# Side-chain replacements in a minibinder against FlgN

The target was the bacterial flagellar protein FlgN.

Target sequence: MRMQALLSHLNKEEQYYQCLVQLQEDMQNCLVQNRQAELDKVIQQHEQCLNLMQAQEKERVQLMQPLGSNLESILEKLSDLRERTQLKSLQEKINAHITRLRHLSHLNQALLEQGQAYIQHTTELYRSLARASSPAVYSPYGQLEAPAEPARSFCEFDA

Starting binder sequence: MSKKEKKEKEKEKKKKKLLKKMIEGLDILEELDKALEPVMEEKKKNEGNEDDWDKNFEIAKKEIEIIQMKMLVLKAIYDIIKEMME

Predicted complex (target, then binder):
Amino acid sequence: MRMQALLSHLNKEEQYYQCLVQLQEDMQNCLVQNRQAELDKVIQQHEQCLNLMQAQEKERVQLMQPLGSNLESILEKLSDLRERTQLKSLQEKINAHITRLRHLSHLNQALLEQGQAYIQHTTELYRSLARASSPAVYSPYGQLEAPAEPARSFCEFDA
Amino acid sequence: MSKKEKKEKEKEKKKKKLLKKMIEGLDILEELDKALEPVMEEKKKNEGNEDDWDKNFEIAKKEIEIIQMKMLVLKAIYDIIKEMME
């Protein structure tokens, strides 16, 4: 009755967690394959899923309230073996999904660090070129050498 | 002012504007990295607590949201770099 409503809701939540895992894997694939154009859409889908899950968490807490303060205490009180097995199985699946989400998040951060280092270095080069091109009457870095000479900085990169 | 000089001045103004946006993006990334530090600390403290889903998911959610913001900012800066090279 109340226990079956909780089990049904947990099964639904498990599917949302699985969806989040898939979207995180899709984001990782975008990063690995340099599919930057698709990244915006996948992130938006992930944010939508996270928002839906917040409502699911609130409903789960309400369903749990008459049964126990946490799932562990509910498991200890539950005498129906079939319901115990179902709850334990859902708990294990959801924990595995959350563990996988934390792992994927760590891997994606590591991938971003590589791109961030490139962007930081490239930005500093452009800042240096901008300073070297400070206005002068007849010998702007960009006029005598600079429009053609920024290529030297880029050639040093190509090595 | 000649036609060539006017066009070159507009090109330099555009490059300076793009560079300013790149620097602003790096500032945002720095703030996001600062925001990530307490989340990573919380993650480490909670590492052995496999049974508290809500806590584990809340930590993961915070981390994921910050990482997604970083992804978008990095993409925007990368697009600016491509525009500056063209």
């Amino acid at each position: 009755m109340r226990m079956q409503a909780l089990l049904s809701h947990l099964n639904k939540e498990e599917q949302y967690y699985q969806c989040l895992v898939q979207l995180q894997e899709d984001m990782q694939n975008c990063l690995v394959q340099n599919r930057q154009a698709e990244l915006d859409k996948v992130i938006q889908q992930h944010e939508q899923c996270l928002n839906l899950m917040q409502a699911q968490e609130k409903e789960r807490v309400q369903l749990m309230q008459p049964l126990g303060s946490n799932l562990e205490s509910i498991l200890e009180k539950l005498s129906d073996l079939r319901e115990r097995t179902q709850l334990k199985s859902l708990q294990e699946k959801i924990n595995a999904h959350i563990t996988r989400l934390r792992h994927l998040s760590h891997l994606n951060q590591a991938l971003l660090e590589q791109g961030q280092a490139y962007i930081q270095h490239t930005t500093e080069l452009y800042r240096s070129l901008a300073r070297a091109s400070s206005p002068a009457v007849y010998s702007p870095y960009g006029q005598l050498e600079a429009p053609a000479e920024p290529a030297r900085s880029f050639c040093e990169f190509d090595a | 002012m000649s036609k060539k000089e006017k066009k070159e001045k507009e090109k330099e103004k555009k490059k300076k504007k793009l560079l300013k946006k790149m620097i602003e993006g790096l500032d945002i990334l720095e703030e996001l990295d600062k925001a990530l530090e307490p989340v990573m600390e919380e993650k480490k403290k909670n590492e052995g607590n496999e049974d508290d889903w809500d806590k584990n998911f809340e930590i993961a959610k915070k981390e994921i949201e910050i990482i997604q913001m970083k992804m978008l900012v990095l993409k925007a800066i990368y697009d600016i770099i491509k525009e500056m090279m063209e």

All structures and binding effects were computed with a model, and none was measured.

## F57W and I67H

On binder helix 2, Phe57 lay among target Tyr17, Leu20, Leu50, Met53, Ile98 and Leu101, while Ile67 touched target Ser105 and Gln109. Next to the starting baseline, the F57W/I67H candidate was predicted to bind worse and was dropped. Trp57 hydrogen-bonded to target Glu57 but lost target Leu101, and His67 hydrogen-bonded to target Ser105. The larger rings may have disturbed nearby packing, as binder Ile64 and Gln68 also lost contacts.

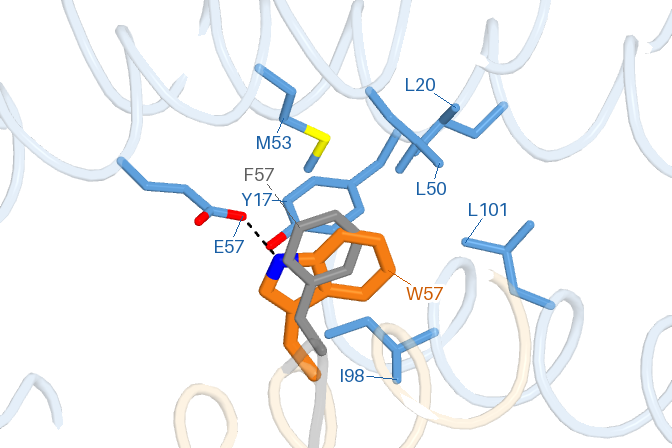
F57W near target Tyr17, Met53, Glu57 and Ile98, with the old side chain gray, the new one orange and target residues blue. These views use one predicted model apiece and draw its polar contacts as dashes; some don't hold up in repeat predictions, and the text doesn't count them.

## N56Q and E63N

On binder helix 2, Asn56 hydrogen-bonded to target Arg102, and Glu63 to target Ser105. Relative to the baseline, N56Q with E63N was predicted to be about neutral for binding and was not kept. Both new amides preserved those bonds, probably explaining the similar result, and Gln56 also reached target Ile98.

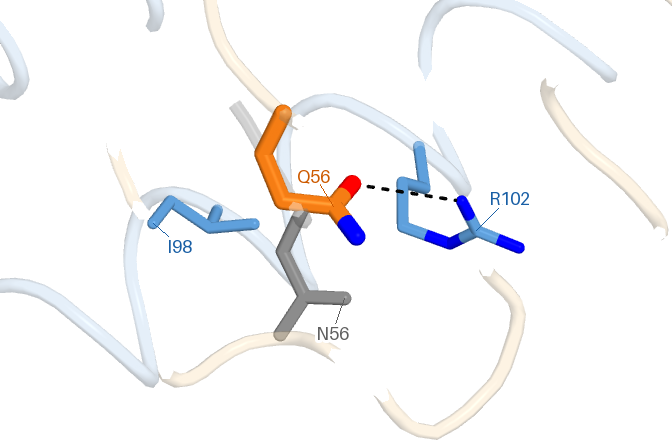
N56Q beside target Ile98 and Arg102.

## M22Q and M85F

Binder Met22, on helix 1, rested against target Thr123, while Met85, on helix 2, grazed target Tyr126. The M22Q/M85F candidate showed a computed loss in affinity and was discarded. Gln22 hydrogen-bonded to Thr123 and Phe85 packed against Tyr126, but lost packing with target Thr122 and Arg127 may have outweighed these additions.

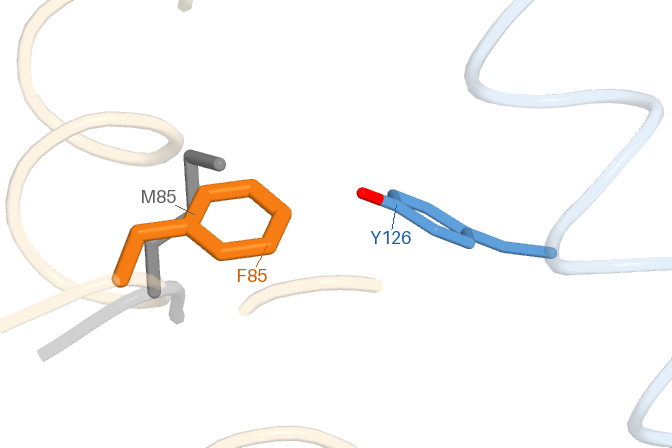
M85F beside target Tyr126.

## L19Q and F57M

Binder Leu19, on helix 1, touched target Tyr126 and Arg127, and Phe57 occupied the hydrophobic patch around target Tyr17. Carrying L19Q and F57M, the binder was greatly impaired in predicted binding, so the baseline stood. Gln19 had no stable partner, and Met57 retained only target Tyr17, Leu20 and Met53. Reduced packing at both ends of the interface was a possible cause, although the replacements were not separated.

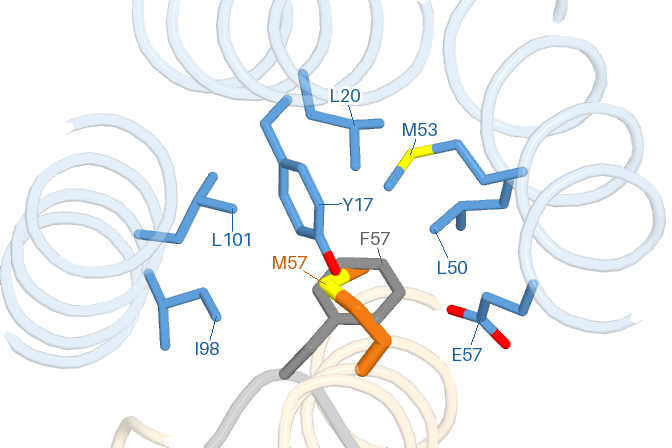
F57M among target Tyr17, Leu20, Leu50, Met53, Ile98 and Leu101.

## A60E and M85K

On binder helix 2, Ala60 made marginal contact with target Arg102, as Met85 did with target Tyr126. Swapped into the baseline, A60E and M85K boosted predicted binding, and this candidate became the baseline.

Glu60 packed against target Leu101 and Arg102 and took over the hydrogen bond to target Ser105 from binder Glu63. Lys85 only brushed target Tyr118 and Tyr126. A longer, acidic side chain beside an arginine offered a plausible explanation, but neither replacement was tested alone.

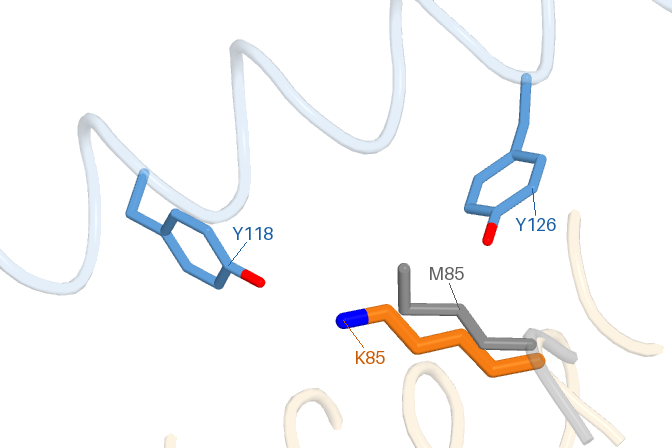
M85K near target Tyr118 and Tyr126.

## I67D and M84L

On binder helix 2, Ile67 contacted target Ser105, Gln109 and Leu112, and Met84 lay against target Tyr126. With I67D and M84L applied, binding was expected to go down, and the pair was rejected. The binder adopted a different pose, in which Asp67 hydrogen-bonded to Ser105 and Gln109 and Leu84 had no lasting contact. The polar bonds may not have repaid the lost nonpolar packing.

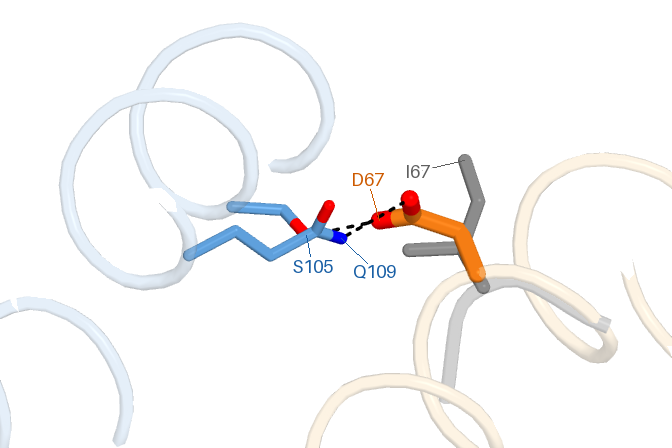
I67D with target Ser105 and Gln109, the old binder overlaid on the new pose.

## I67D and K70M

Binder Ile67 spanned target Ser105, Gln109 and Leu112, while Lys70, a turn further along, hydrogen-bonded to target Gln116. The I67D/K70M candidate was predicted to bind about as well as the baseline, which was retained. Both new side chains touched target Leu112. Aspartate was thus tolerated here, suggesting either that M84L contributed to the preceding loss or that Met70 compensated.

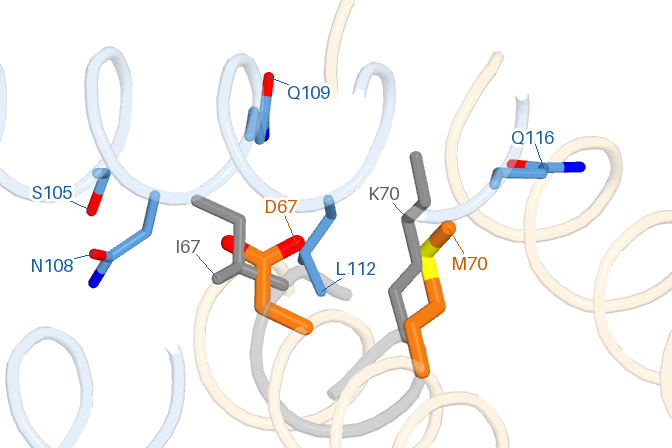
I67D and K70M near target Ser105, Gln109, Leu112 and Gln116.

## L26H and I81M

Binder Leu26, on helix 1, contacted target Ile119, Gln120 and Thr123, and Ile81, on helix 2, touched target Thr122. L26H with I81M was predicted to be detrimental to binding and was set aside. His26 added a hydrogen bond to Thr123, and Met81 extended to target Tyr118 and Ile119. The cost of partly burying a polar ring may have exceeded these gains.

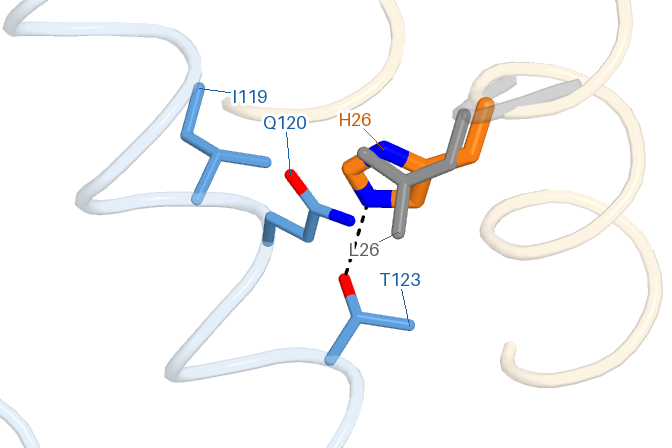
L26H against target Ile119, Gln120 and Thr123.

## K70M and I77L

On binder helix 2, Lys70 hydrogen-bonded to target Gln116, and Ile77 touched target Ile119. The K70M/I77L candidate showed essentially no change in computed affinity and was not adopted. Leu77 kept the same partner, while Met70 exchanged the hydrogen bond for packing against target Leu112, apparently an even trade.

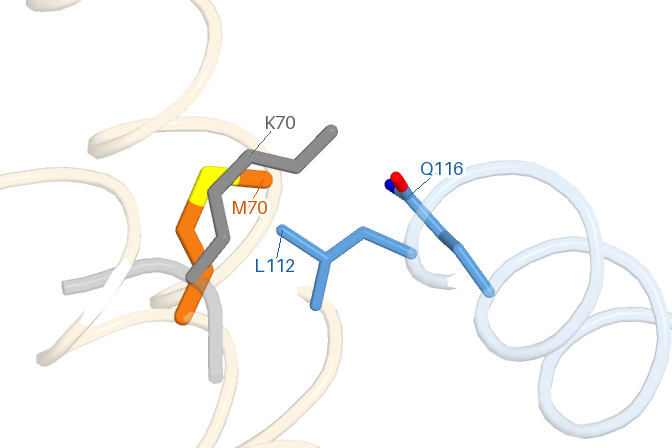
K70M near target Leu112 and Gln116.

## F57G and K75L

Binder Phe57 contacted target Tyr17, Leu20, Met53, Ile98 and Leu101. Further along helix 2, Lys75 touched target Gln36 and formed a salt bridge with target Asp40. Carrying F57G and K75L, the binder improved in predicted binding and became the baseline.

Leu75 settled against target Leu31, Asn34, Gln36 and Leu39, where nonpolar packing may have been worth more than the salt bridge. Gly57 made little contact, but binder Lys61 reached target Tyr17 and Met53, and binder Ile64 reached target Leu101. These neighbors possibly made up for the missing ring.

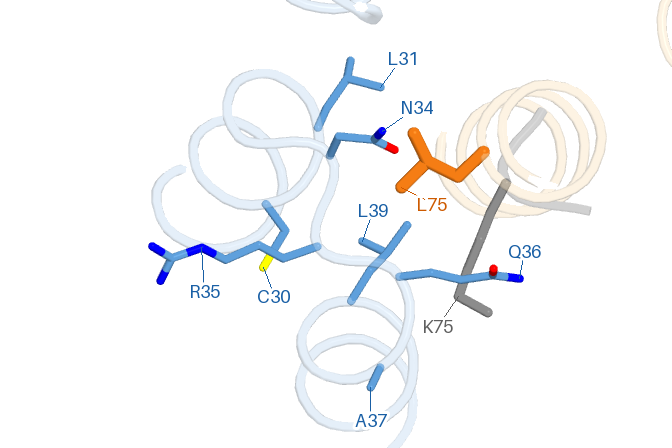
K75L among target Leu31, Asn34, Gln36 and Leu39.

## E63L and Y78H

On binder helix 2, Glu63 touched target Ser105 and hydrogen-bonded to target Gln109, while Tyr78 lay against target Tyr118 and Ile119. Introduced into the baseline, E63L and Y78H impaired modelled binding and were dropped. Leu63 scarcely reached Ser105, and His78 hydrogen-bonded to target Gln36 in place of the earlier packing. Binder Glu60 also lost its bond to Ser105, so a weakened polar network may have contributed.

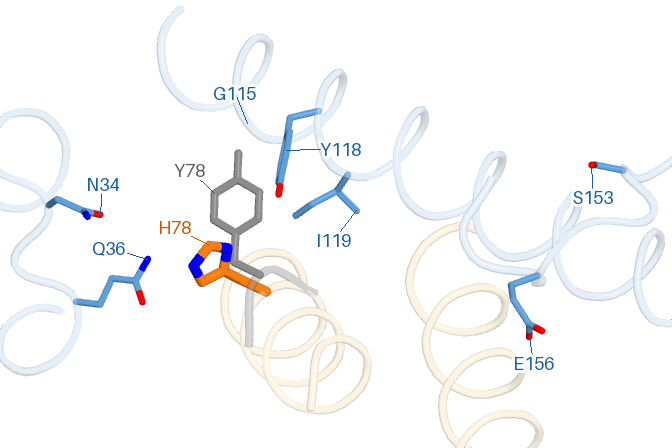
Y78H near target Gln36, Tyr118 and Ile119.

## I64F and K85L

Binder Ile64, on helix 2, contacted target Gln24, His46 and Leu101, and Lys85 skimmed target Tyr118 and Tyr126. With I64F and K85L applied, binding was expected to stay roughly flat, and the baseline was unchanged. Phe64 touched target Gln24, Met27, Ser105 and Asn108, seemingly exchanging comparable contacts, while Leu85 remained peripheral.

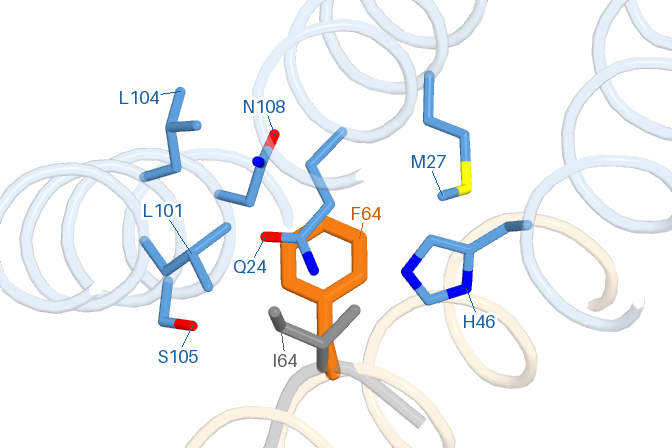
I64F among target Gln24, Met27, His46, Leu101, Ser105 and Asn108.

## M22H and D51Y

Binder Met22 packed against target Thr123 and Tyr126, and Asp51, in the binder's loop, lay near the like charge of target Glu72. Next to the baseline, the M22H/D51Y candidate was predicted to bind far worse and was rejected. His22 kept its partners and hydrogen-bonded to Thr123, whereas Tyr51 only grazed target Arg102. The pose shifted, and lost packing against target Arg60, Arg102 and Arg127 probably outweighed any relief of repulsion.

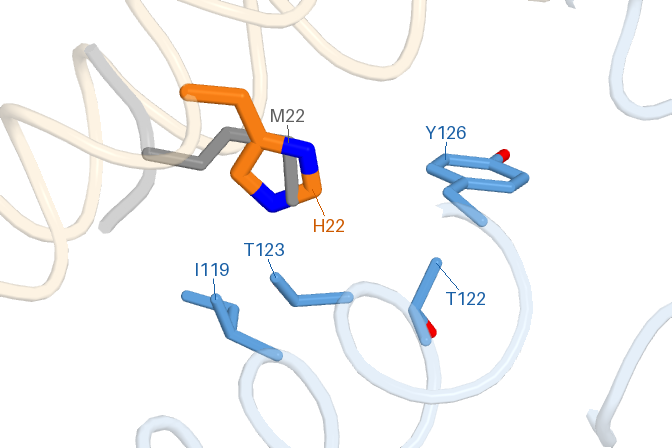
M22H near target Thr122, Thr123 and Tyr126.

## L36A and E60K

Binder Leu36, on helix 1, lightly touched target Gln109, while Glu60 engaged target Leu101, Arg102 and Ser105. The L36A/E60K candidate showed a large loss in computed affinity and was discarded. Neither new residue held a stable target contact. Lysine may have been repelled by Arg102, consistent with the earlier gain when glutamate was introduced, although an effect of L36A could not be excluded.

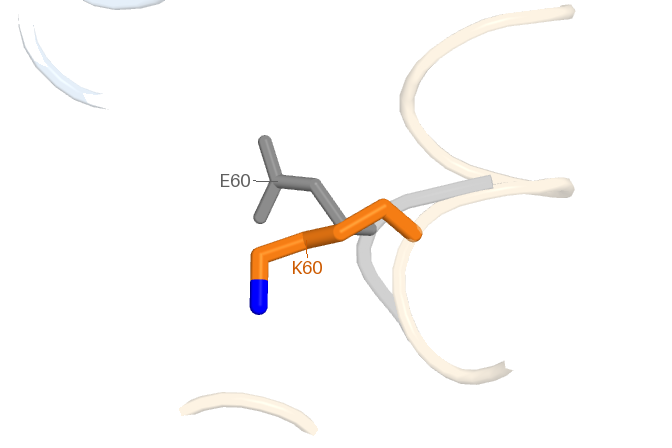
E60K with the old binder overlaid on the new pose and no target residue close enough to draw.

## M71A and L74I

On binder helix 2, Met71 contacted target Met27, Leu31, Leu39, Asn108 and Leu112, and Leu74 touched target Leu112, Gly115 and Ile119. Carrying M71A and L74I, the binder was about unchanged in predicted binding, and neither replacement was kept. Ala71 made only faint contacts, while Ile74 retained Leu112 and Ile119. Binder Ile67 reached target Met27, but the contacts did not fully explain this tolerance.

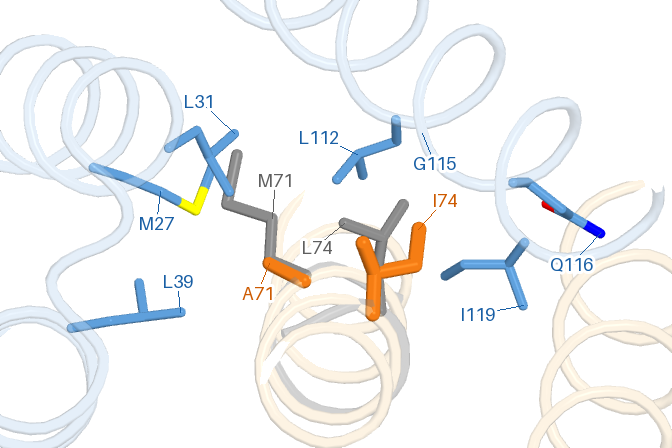
M71A and L74I near target Met27, Leu31, Leu39, Leu112 and Ile119.

## G57L and I64Y

Binder Gly57 sat just within reach of target Tyr17 and Ile98, and Ile64 contacted target Gln24, His46 and Leu101. Swapped into the baseline, G57L and I64Y severely impaired predicted binding and were rejected. Leu57 packed against Tyr17 and Ile98, and Tyr64 hydrogen-bonded to Gln24 and His46. However, the pose shifted and binder helix 1 lost contacts with target Gln116 and Gln120, suggesting that the combined bulk displaced the binder.

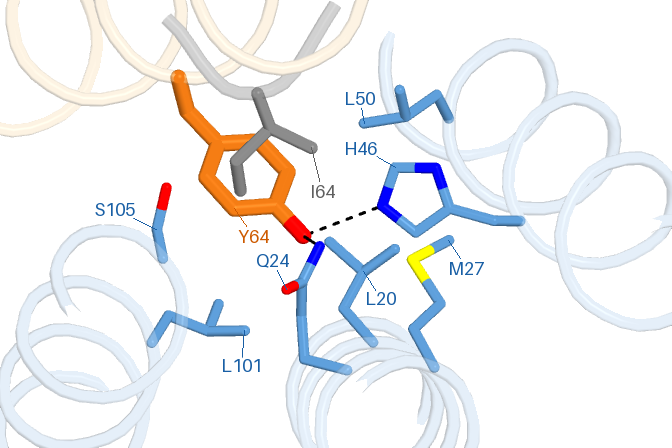
I64Y among target Gln24, His46, Leu50, Leu101 and Ser105.

## I67E and Q68L

Binder Ile67 touched target Ser105, Gln109 and Leu112. Its neighbor Gln68 contacted target Met27 and Ile43 and hydrogen-bonded to target His46. With I67E and Q68L applied, binding was expected to fall sharply, so the baseline stood. In a different pose, Glu67 hydrogen-bonded to Gln109, and Leu68 touched target Gln24, His46 and Leu50. Losing both the His46 bond and the isoleucine packing may have destabilized the original arrangement.

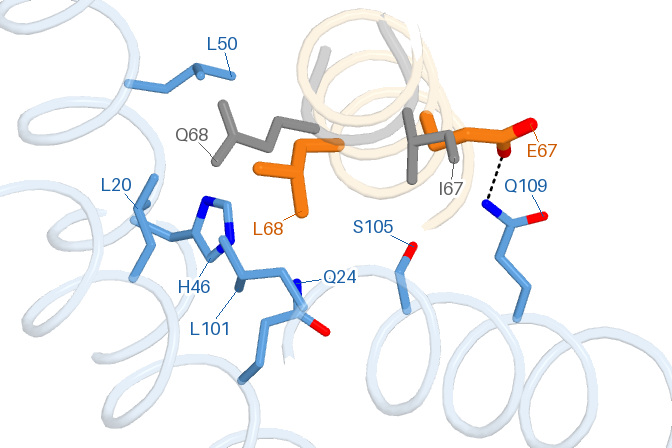
I67E and Q68L with target Gln24, His46, Leu50 and Gln109, the old binder overlaid on the new pose.

## W53K and L75A

On binder helix 2, Trp53 nestled among target Leu10, Tyr17, Arg60, Leu71, Ile94 and Ile98, while Leu75 contacted target Leu31, Asn34, Gln36 and Leu39. W53K with L75A was predicted to be detrimental to binding and was not adopted. The pose shifted, Lys53 found no steady partner, and Ala75 kept only Gln36. Both target patches probably favored larger nonpolar side chains.

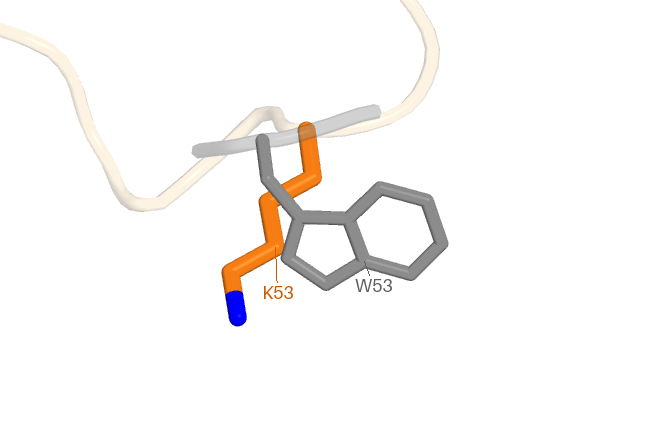
W53K with the old binder overlaid on the new pose and no target residue close enough to draw.

## Final design and target preferences

The best design was the F57G/K75L candidate, which also carried A60E and M85K. It was predicted to bind better than the starting binder, and its interface was modelled with confidence.

Final binder sequence: MSKKEKKEKEKEKKKKKLLKKMIEGLDILEELDKALEPVMEEKKKNEGNEDDWDKNGEIEKKEIEIIQMKMLVLLAIYDIIKEMKE

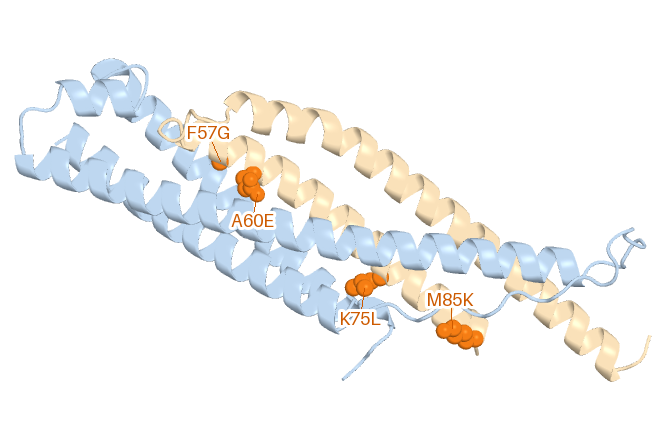
The final complex, with the target pale blue, the binder pale orange and side chains that differ from the start as orange spheres.

The predictions favored nonpolar contacts on either side of a partly polar center, although paired replacements left individual preferences as inferences. On binder helix 2, they favored a large aromatic at position 53 for the pocket around target Leu10 and Ile94, leucine at 75 against target Leu31 and Leu39, and tyrosine at 78 against target Tyr118 and Ile119. Binder Leu19, Met22 and Leu26 on helix 1, together with Met84, covered the target helix from Ile119 to Arg127. Every candidate with a polar replacement at 19, 22 or 26 lost predicted affinity.

In the center, the predictions favored glutamate at binder position 60, beside target Arg102 and Ser105, and hydrogen-bonding side chains at 63 and 68. Isoleucine was the safest choice at 67. Position 57 did not require a large side chain, and positions 70, 71 and 85 tolerated change.

The predictions disfavored candidates with lysine at binder position 53 or 60, or with bulk added at 57 and 64 together. New hydrogen bonds alone were a poor guide, because they often came with lost packing elsewhere or a displaced binder.